Student: A tryptophan sits in a helix at the binding site of this target, a UEV domain-containing protein from Hypocreomycetidae. How does our minibinder meet it?

Target: MPVQQHVLNWLYSVLTSEYHDVNRTYNDVARVLNCYSTLTPRTDVHTFANGSSALLLHVSGTLPVVFRGSTYRFPLSIWVPHAYPKEPPLVYVTPTQSMVVRPGQHVDPQGQVYHPYLVRWHEFWDKSTLEDFLLVLTDVFAKEPPVLSRQALRPAQTTTRPEPTPPPLPPLPPEMAPTAAARPQSAPTDPV

Starting binder: QSDEELIAQLVREINMSIDSDEAIERGLRLLQRLPNGSSRRYRRILKLALRDARYRQAEYAAQ

Predicted structure:
């Protein structure tokens, strides 16, 4: 499903005021919007750790990931800094009320995403793209889902949770899975 | 409380839906009241957010 022209016109207009590389940022974001119909763009205020704020392009929604033969839609928020592509995107897992963040190697308890692709972005900025990172992240989440169902954390379960072992498949919120008839090509999974 | 917090909240309201005329009007009134010297960066954020929201409405209406 191609992105609509009025969205692309708006995107270009947004980028002309504060963004350092309008053409590269436009092309990278447009490719993401064309490839991921469950992500939508807007502007919003981002507050950095030092307390300063900026009006940034914010691409948010869900990332579809094949996990054990089913497609799950994980909540994702991507902030595009004004100095993109010389600075990496700021990427967060943004759970709804039915879920909580699953912290791990690539996602902290606040939901911020960490990966060598982002850490080394400044060294390889001319070859690094939003779309390539989302492919990397899809593979990461297929092995380590970034959220858990809040229902699975309820104390009403009478069985004792198993002691720590190699990571089991986490219980995922059922509303995140599409119907089985729409299953995409599965990605390999290997619990961490 | 702070101009920064007020502007951030207003930008979120402006961007909640395509029909955000009331929030846009509140933003325009706030922009007229803000002192030019004391919140220049945040005043610019609000100005750009308002411009972008009105552009989005105009593009949507032309589709």
């Amino acid at each position: 499903m191609p992105v609509q022209q009025h969205v692309l016109n708006w995107l270009y207009s947004v980028l002309t005021s504060e963004y350092h590389d309008v053409n590269r940022t436009y092309n990278d974001v447009a490719r993401v919007l064309n490839c991921y119909s469950t992500l939508t763009p807007r502007t919003d205020v981002h507050t950095f750790a030092n307390g300063s704020s900026a009006l940034l392009l914010h691409v948010s929604g869900t990332l579809p990931v094949v996990f054990r033969g089913s497609t799950y839609r994980f909540p994702l928020s991507i902030w595009v800094p004004h100095a993109y592509p010389k600075e990496p995107p700021l990427v967060y897992v943004t759970p709804t009320q039915s879920m909580v963040v699953r912290p791990g190697q690539h996602v902290d308890p606040q939901g911020q995403v960490y990966h060598p692709y982002l850490v080394r972005w400044h060294e390889f900025w001319d070859k690094s793209t939003l779309e390539d990172f989302l492919l990397v992240l899809t593979d990461v989440f297929a092995k380590e889902p970034p959220v858990l169902s809040r229902q699975a954390l309820r104390p009403a379960q009478t069985t004792t949770r198993p002691e720590p072992t190699p990571p089991p498949l986490p219980p995922l919120p059922p509303e995140m899975a599409p119907t089985a008839a729409a299953r995409p090509q599965s990605a390999p999974t290997d619990p961490v | 409380q702070s101009d920064e917090e007020l502007i951030a909240q207003l930008v979120r309201e402006i961007n909640m839906s395509i029909d955000s005329d009331e929030a846009i009007e509140r933003g325009l009134r706030l922009l007229q009241r803000l002192p030019n010297g004391s919140s220049r960066r945040y005043r610019r954020i609000l100005k750009l957010a308002l411009r972008d929201a009105r552009y989005r409405q105009a593009e949507y209406a032309a589709q």

Tutor: The binder's third helix lies across that residue, Trp10, while its first helix reaches the target's strand at Thr43 and Val45. All structures and binding effects here are computed estimates that experiments would have to confirm. Edited residues are the binder's, and the partners they touch are the target's.

Student: What about Ala8Gly + Tyr55His? Ala8 rests on Val45, and Tyr55 covers Asn9, Trp10 and Ser13.

Tutor: Computed binding drops sharply, and no reliable pose emerges. Glycine may loosen the helix and histidine offers less surface, but their effects can't be separated.

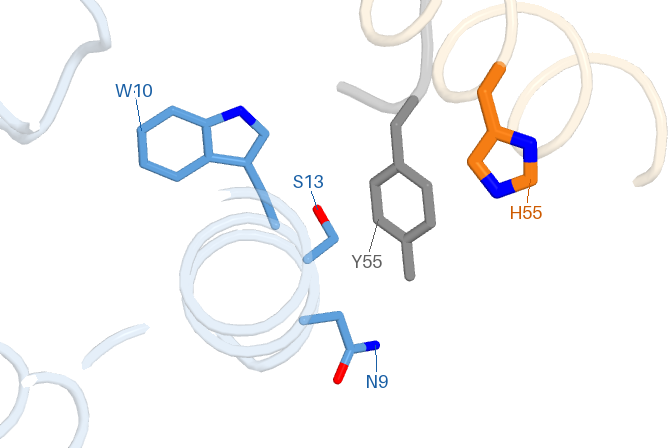
Tyr55His by Asn9, Trp10 and Ser13, with old side chains gray, new ones orange and target residues blue. Throughout, dashed lines are the polar contacts of just the one model drawn; only those that persist from model to model count as bonds in the text.

Student: And Tyr42Trp, where the tyrosine leans on Ser53?

Tutor: That is expected to enhance affinity, so it becomes the incumbent. Trp42 touches Val45 as well as Ser53, probably because the larger ring spans more of the strands. The binder shifts, losing its Arg41 hydrogen bond to the Ser53 backbone.

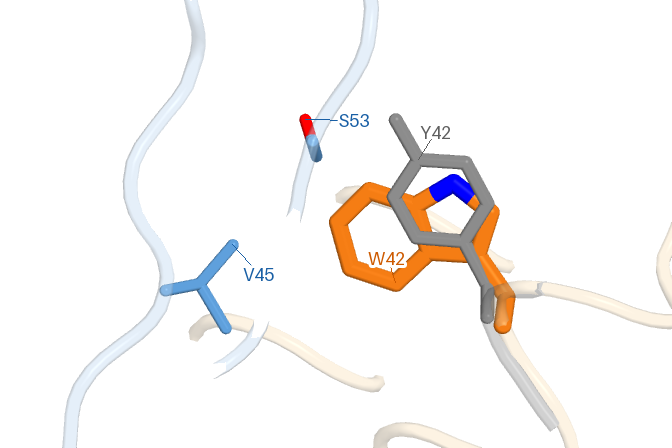
Tyr42Trp near Val45 and Ser53, with the old binder overlaid on the new pose.

Student: Leu48 lies against Glu18. What does Leu48Val do?

Tutor: It is expected to hurt badly, and the binder's placement becomes uncertain. Valine is shorter and branches close to the backbone, which may cost both reach and helix stability.

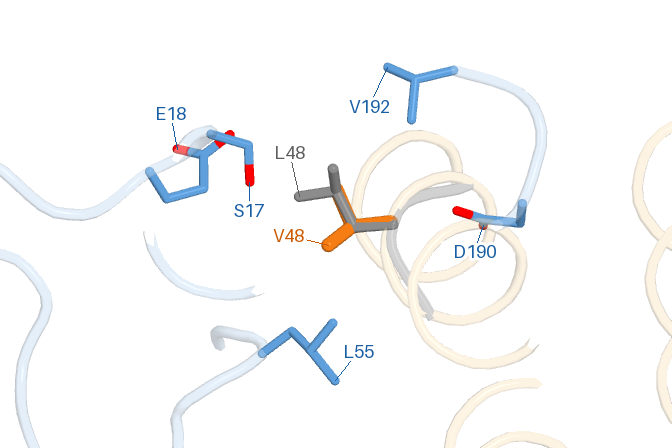
Leu48Val near Ser17, Glu18 and Leu55, overlaid on the earlier pose.

Student: Arg44His + Tyr60Gln? Arg44 forms a salt bridge with Glu18, and Tyr60 touches His6.

Tutor: Computed binding goes far down. In a shifted pose, His44 hydrogen-bonds to Glu18 and Gln60 still meets His6. Losing the charge pair is a plausible cause, though losing the aromatic ring could also matter.

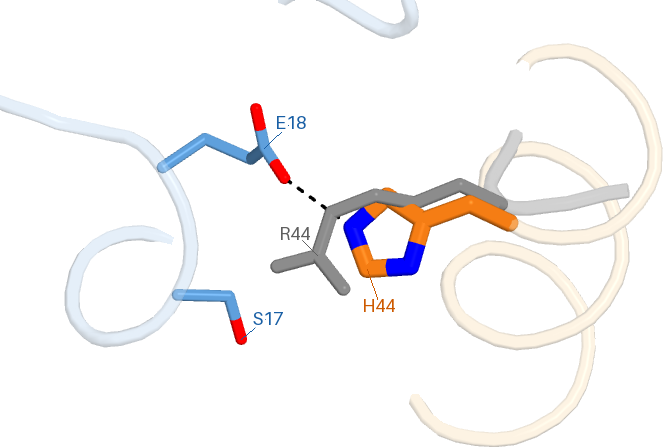
Arg44His beside Ser17 and Glu18.

Student: How about Arg54Leu + Arg56Val? Arg54 has no lasting partner, while Arg56 lies on Trp10 and hydrogen-bonds to the Pro41 backbone.

Tutor: The pair is expected to reduce affinity greatly, with no dependable pose. Valine lacks arginine's length and hydrogen-bonding group, but position 54 may share the blame.

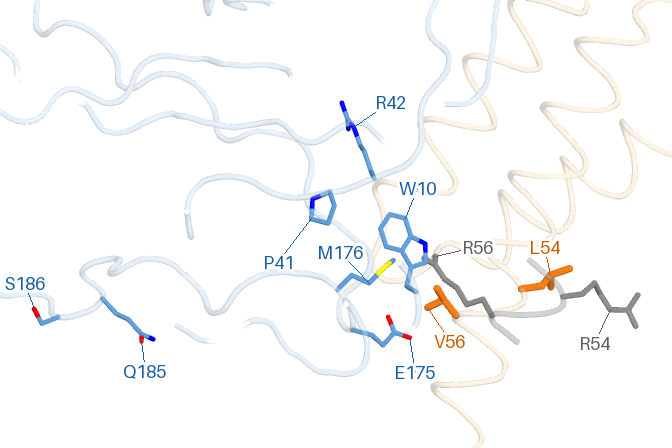
Arg54Leu + Arg56Val, with target residues including Trp10, Pro41 and Arg42.

Student: Then Arg41Lys + Arg56Lys? Arg41 only grazes Ser52 and Ser53, and Arg56 has those Trp10 and Pro41 contacts.

Tutor: Computed binding is essentially unchanged, and the incumbent stays. The binder shifts, with Lys41 touching Ser53 and hydrogen-bonding to its backbone. Lys56 keeps Trp10 but loses Pro41. Gain and loss may cancel, or neither bond may matter much.

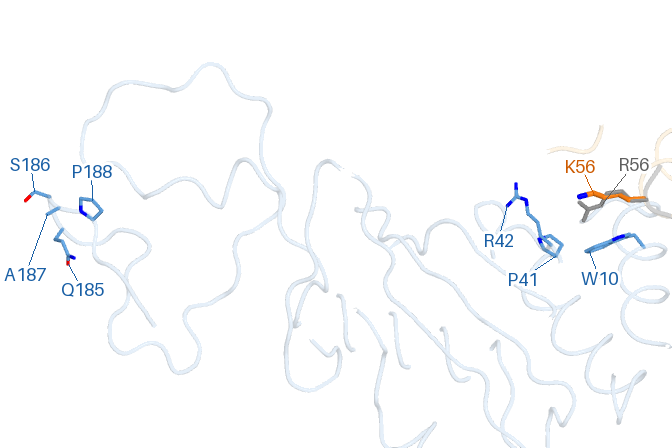
Arg56Lys near Trp10, Pro41 and Arg42.

Student: Leu48Asp + Arg54Lys replaces the leucine against Glu18 and an arginine with no regular contact. What happens?

Tutor: Computed binding falls steeply, leaving the pose in doubt. Aspartate would put a negative charge beside Glu18 and remove nonpolar surface, so I suspect it more than the lysine.

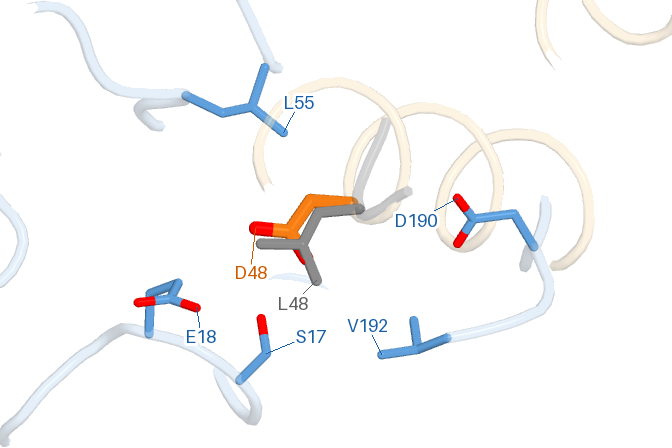
Leu48Asp near Ser17, Glu18 and Leu55, superimposed on the earlier pose.

Student: What of Asp52Glu + Ala53Met? Asp52 has a backbone hydrogen bond with Trp10 and touches Val14, while Ala53 has no consistent partner.

Tutor: Together they are expected to hurt greatly. No trustworthy pose results. Both side chains grow, so either could cause crowding.

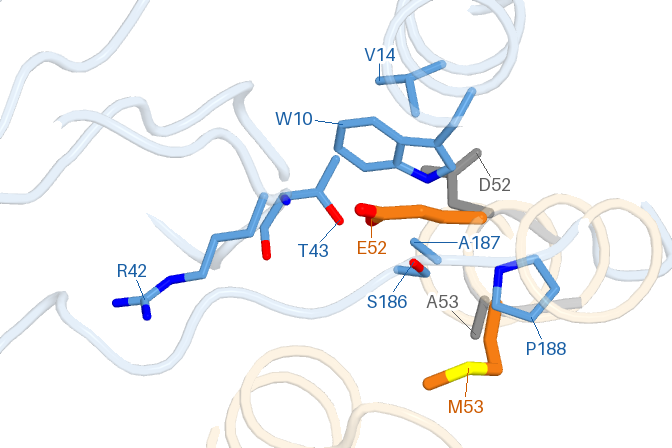
Asp52Glu + Ala53Met near Trp10, Val14, Arg42 and Thr43, overlaid on the earlier pose.

Student: And Asp52Glu alone, at that spot by Trp10 and Val14?

Tutor: Computed binding again plunges and the pose is unresolved, so this edit suffices to do the damage. The charge is the same, which suggests there is little room for an extra methylene.

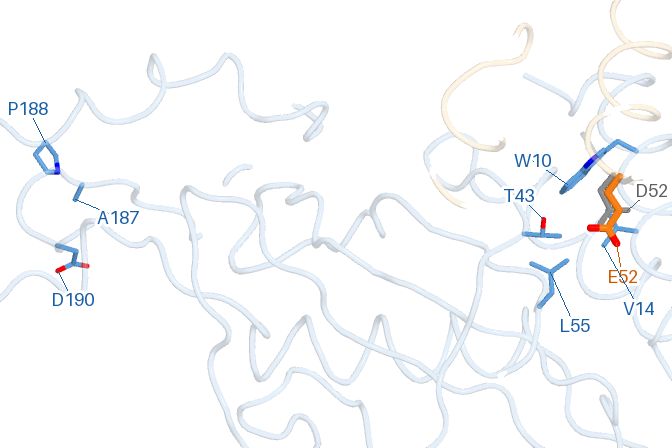
Asp52Glu among Trp10, Val14, Thr43 and Leu55.

Student: Ala53Leu + Tyr55Phe? The alanine makes no stable contact, and the tyrosine covers Asn9, Trp10 and Ser13.

Tutor: This variant is expected to reduce affinity substantially. The pose moves, yet Phe55 keeps the same partners and Leu53 gains none. The contacts don't explain the loss.

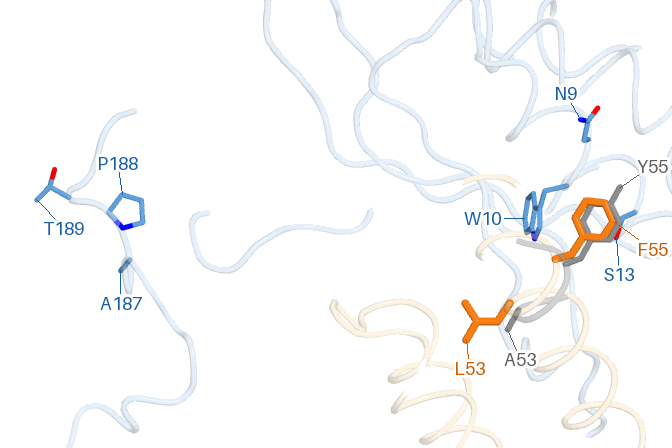
Ala53Leu + Tyr55Phe, with target residues including Asn9, Trp10 and Ser13.

Student: Arg44His + Arg51Tyr? These arginines supply the Glu18 salt bridge and a hydrogen bond to the Ser13 backbone, respectively.

Tutor: Computed binding goes down a long way, without a credible pose. Both variants containing His44 fare poorly, hinting that Glu18 prefers a positive partner, though neither isolates that edit.

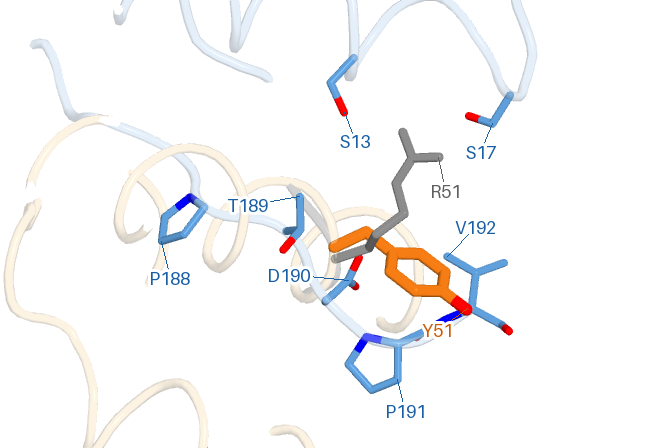
Arg51Tyr near Ser13 and Ser17, laid over the earlier pose.

Student: What about Leu48Ile + Leu50Phe? Leu48 meets Glu18, and Leu50 has no persistent contact.

Tutor: They are expected to hurt severely, and the binder finds no clear placement. Isoleucine matches leucine's size but branches like valine, so shape may matter at 48. Phe50 could contribute too.

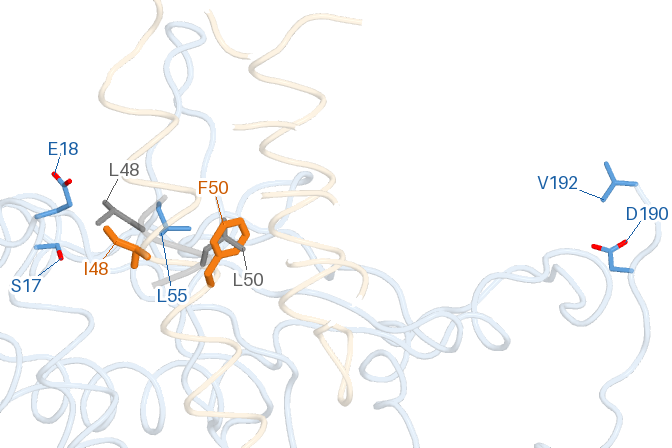
Leu48Ile + Leu50Phe, with target residues including Ser17, Glu18 and Leu55.

Student: And Ala8Glu, where the alanine touches Val45?

Tutor: Computed binding goes down. Glu8 still reaches Val45, but the binder shifts and its Tyr60 leaves His6. A charged group probably suits that nonpolar neighbor poorly.

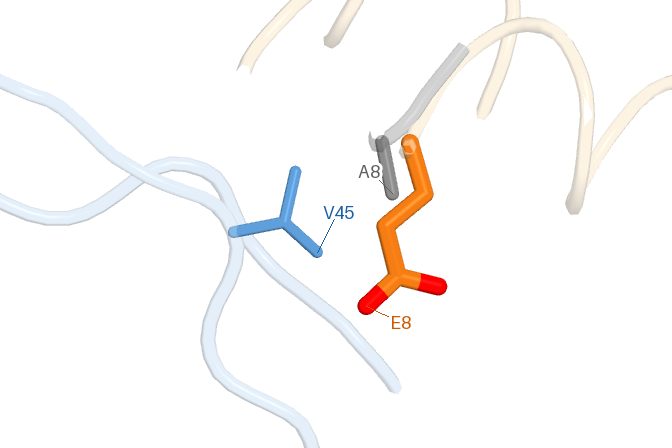
Ala8Glu beside Val45.

Student: Asn15 touches Arg42 and hydrogen-bonds to the Thr43 backbone. How does Asn15Tyr fare?

Tutor: It is expected to reduce affinity sharply, with no convincing pose. The bulky ring likely cannot fit where the small amide meets the strand.

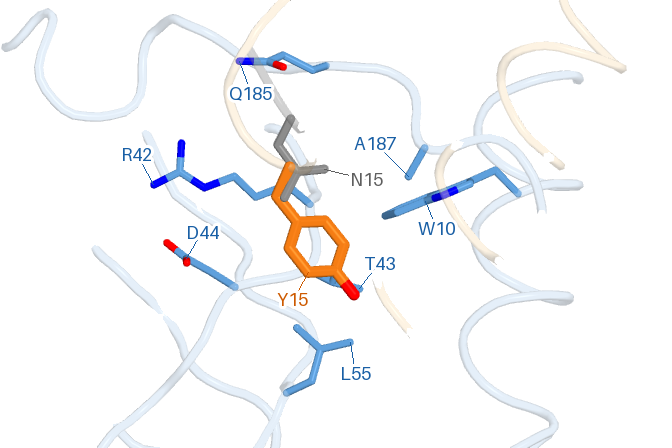
Asn15Tyr near Arg42, Thr43 and Asp44, overlaid on the earlier pose.

Student: Leu28Glu + Glu59Leu? Leu28, in the second helix, has no regular partner. Glu59 touches His6 and Asn9, hydrogen-bonding to the latter.

Tutor: The pair is expected to help, and becomes the incumbent. Leu59 lies against Asn9 and Trp10, Glu28 has no steady partner, and the shifted binder loses its Asn15 contact with Arg42. Nonpolar packing on Trp10 is the likelier cause, though neither edit appears alone.

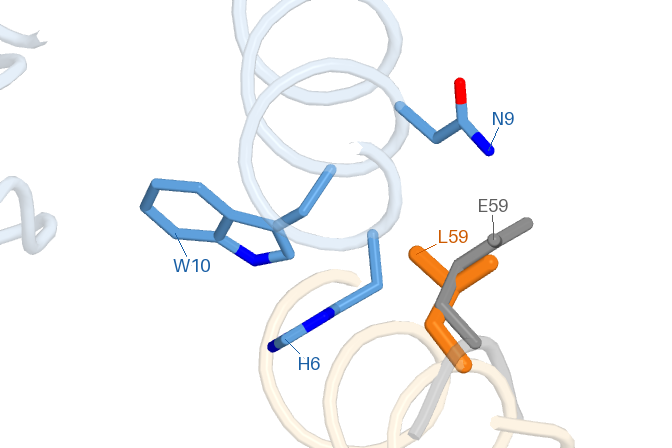
Glu59Leu beside His6, Asn9 and Trp10.

Student: Which design comes out best overall?

Tutor: The one carrying Leu28Glu + Tyr42Trp + Glu59Leu. Its computed binding is far above the start's, and its interface is predicted with confidence.

Final binder: QSDEELIAQLVREINMSIDSDEAIERGERLLQRLPNGSSRRWRRILKLALRDARYRQALYAAQ

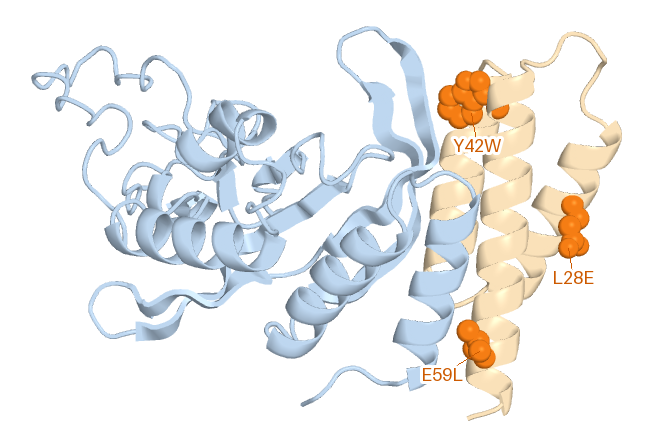
The final complex, with the target pale blue, the binder pale orange and side chains that differ from the start as orange spheres.

Student: So what does this target want from a binder?

Tutor: The predictions favor surrounding the target's Trp10 with a short aspartate at binder position 52, tyrosine at 55, a long basic side chain at 56 and probably leucine at 59. Near the target's Ser17 and Glu18, they favor leucine at 48 and, less certainly, arginines at 44 and 51. The target's strands suit a broad tryptophan at 42 and a small amide at 15, with the binder's Val11, Ile45 and Ala49 supplying nonpolar packing. They argue against lengthening 52, putting a bulky ring at 15, placing glutamate at 8, or swapping leucine at 48 for a beta-branched or acidic residue.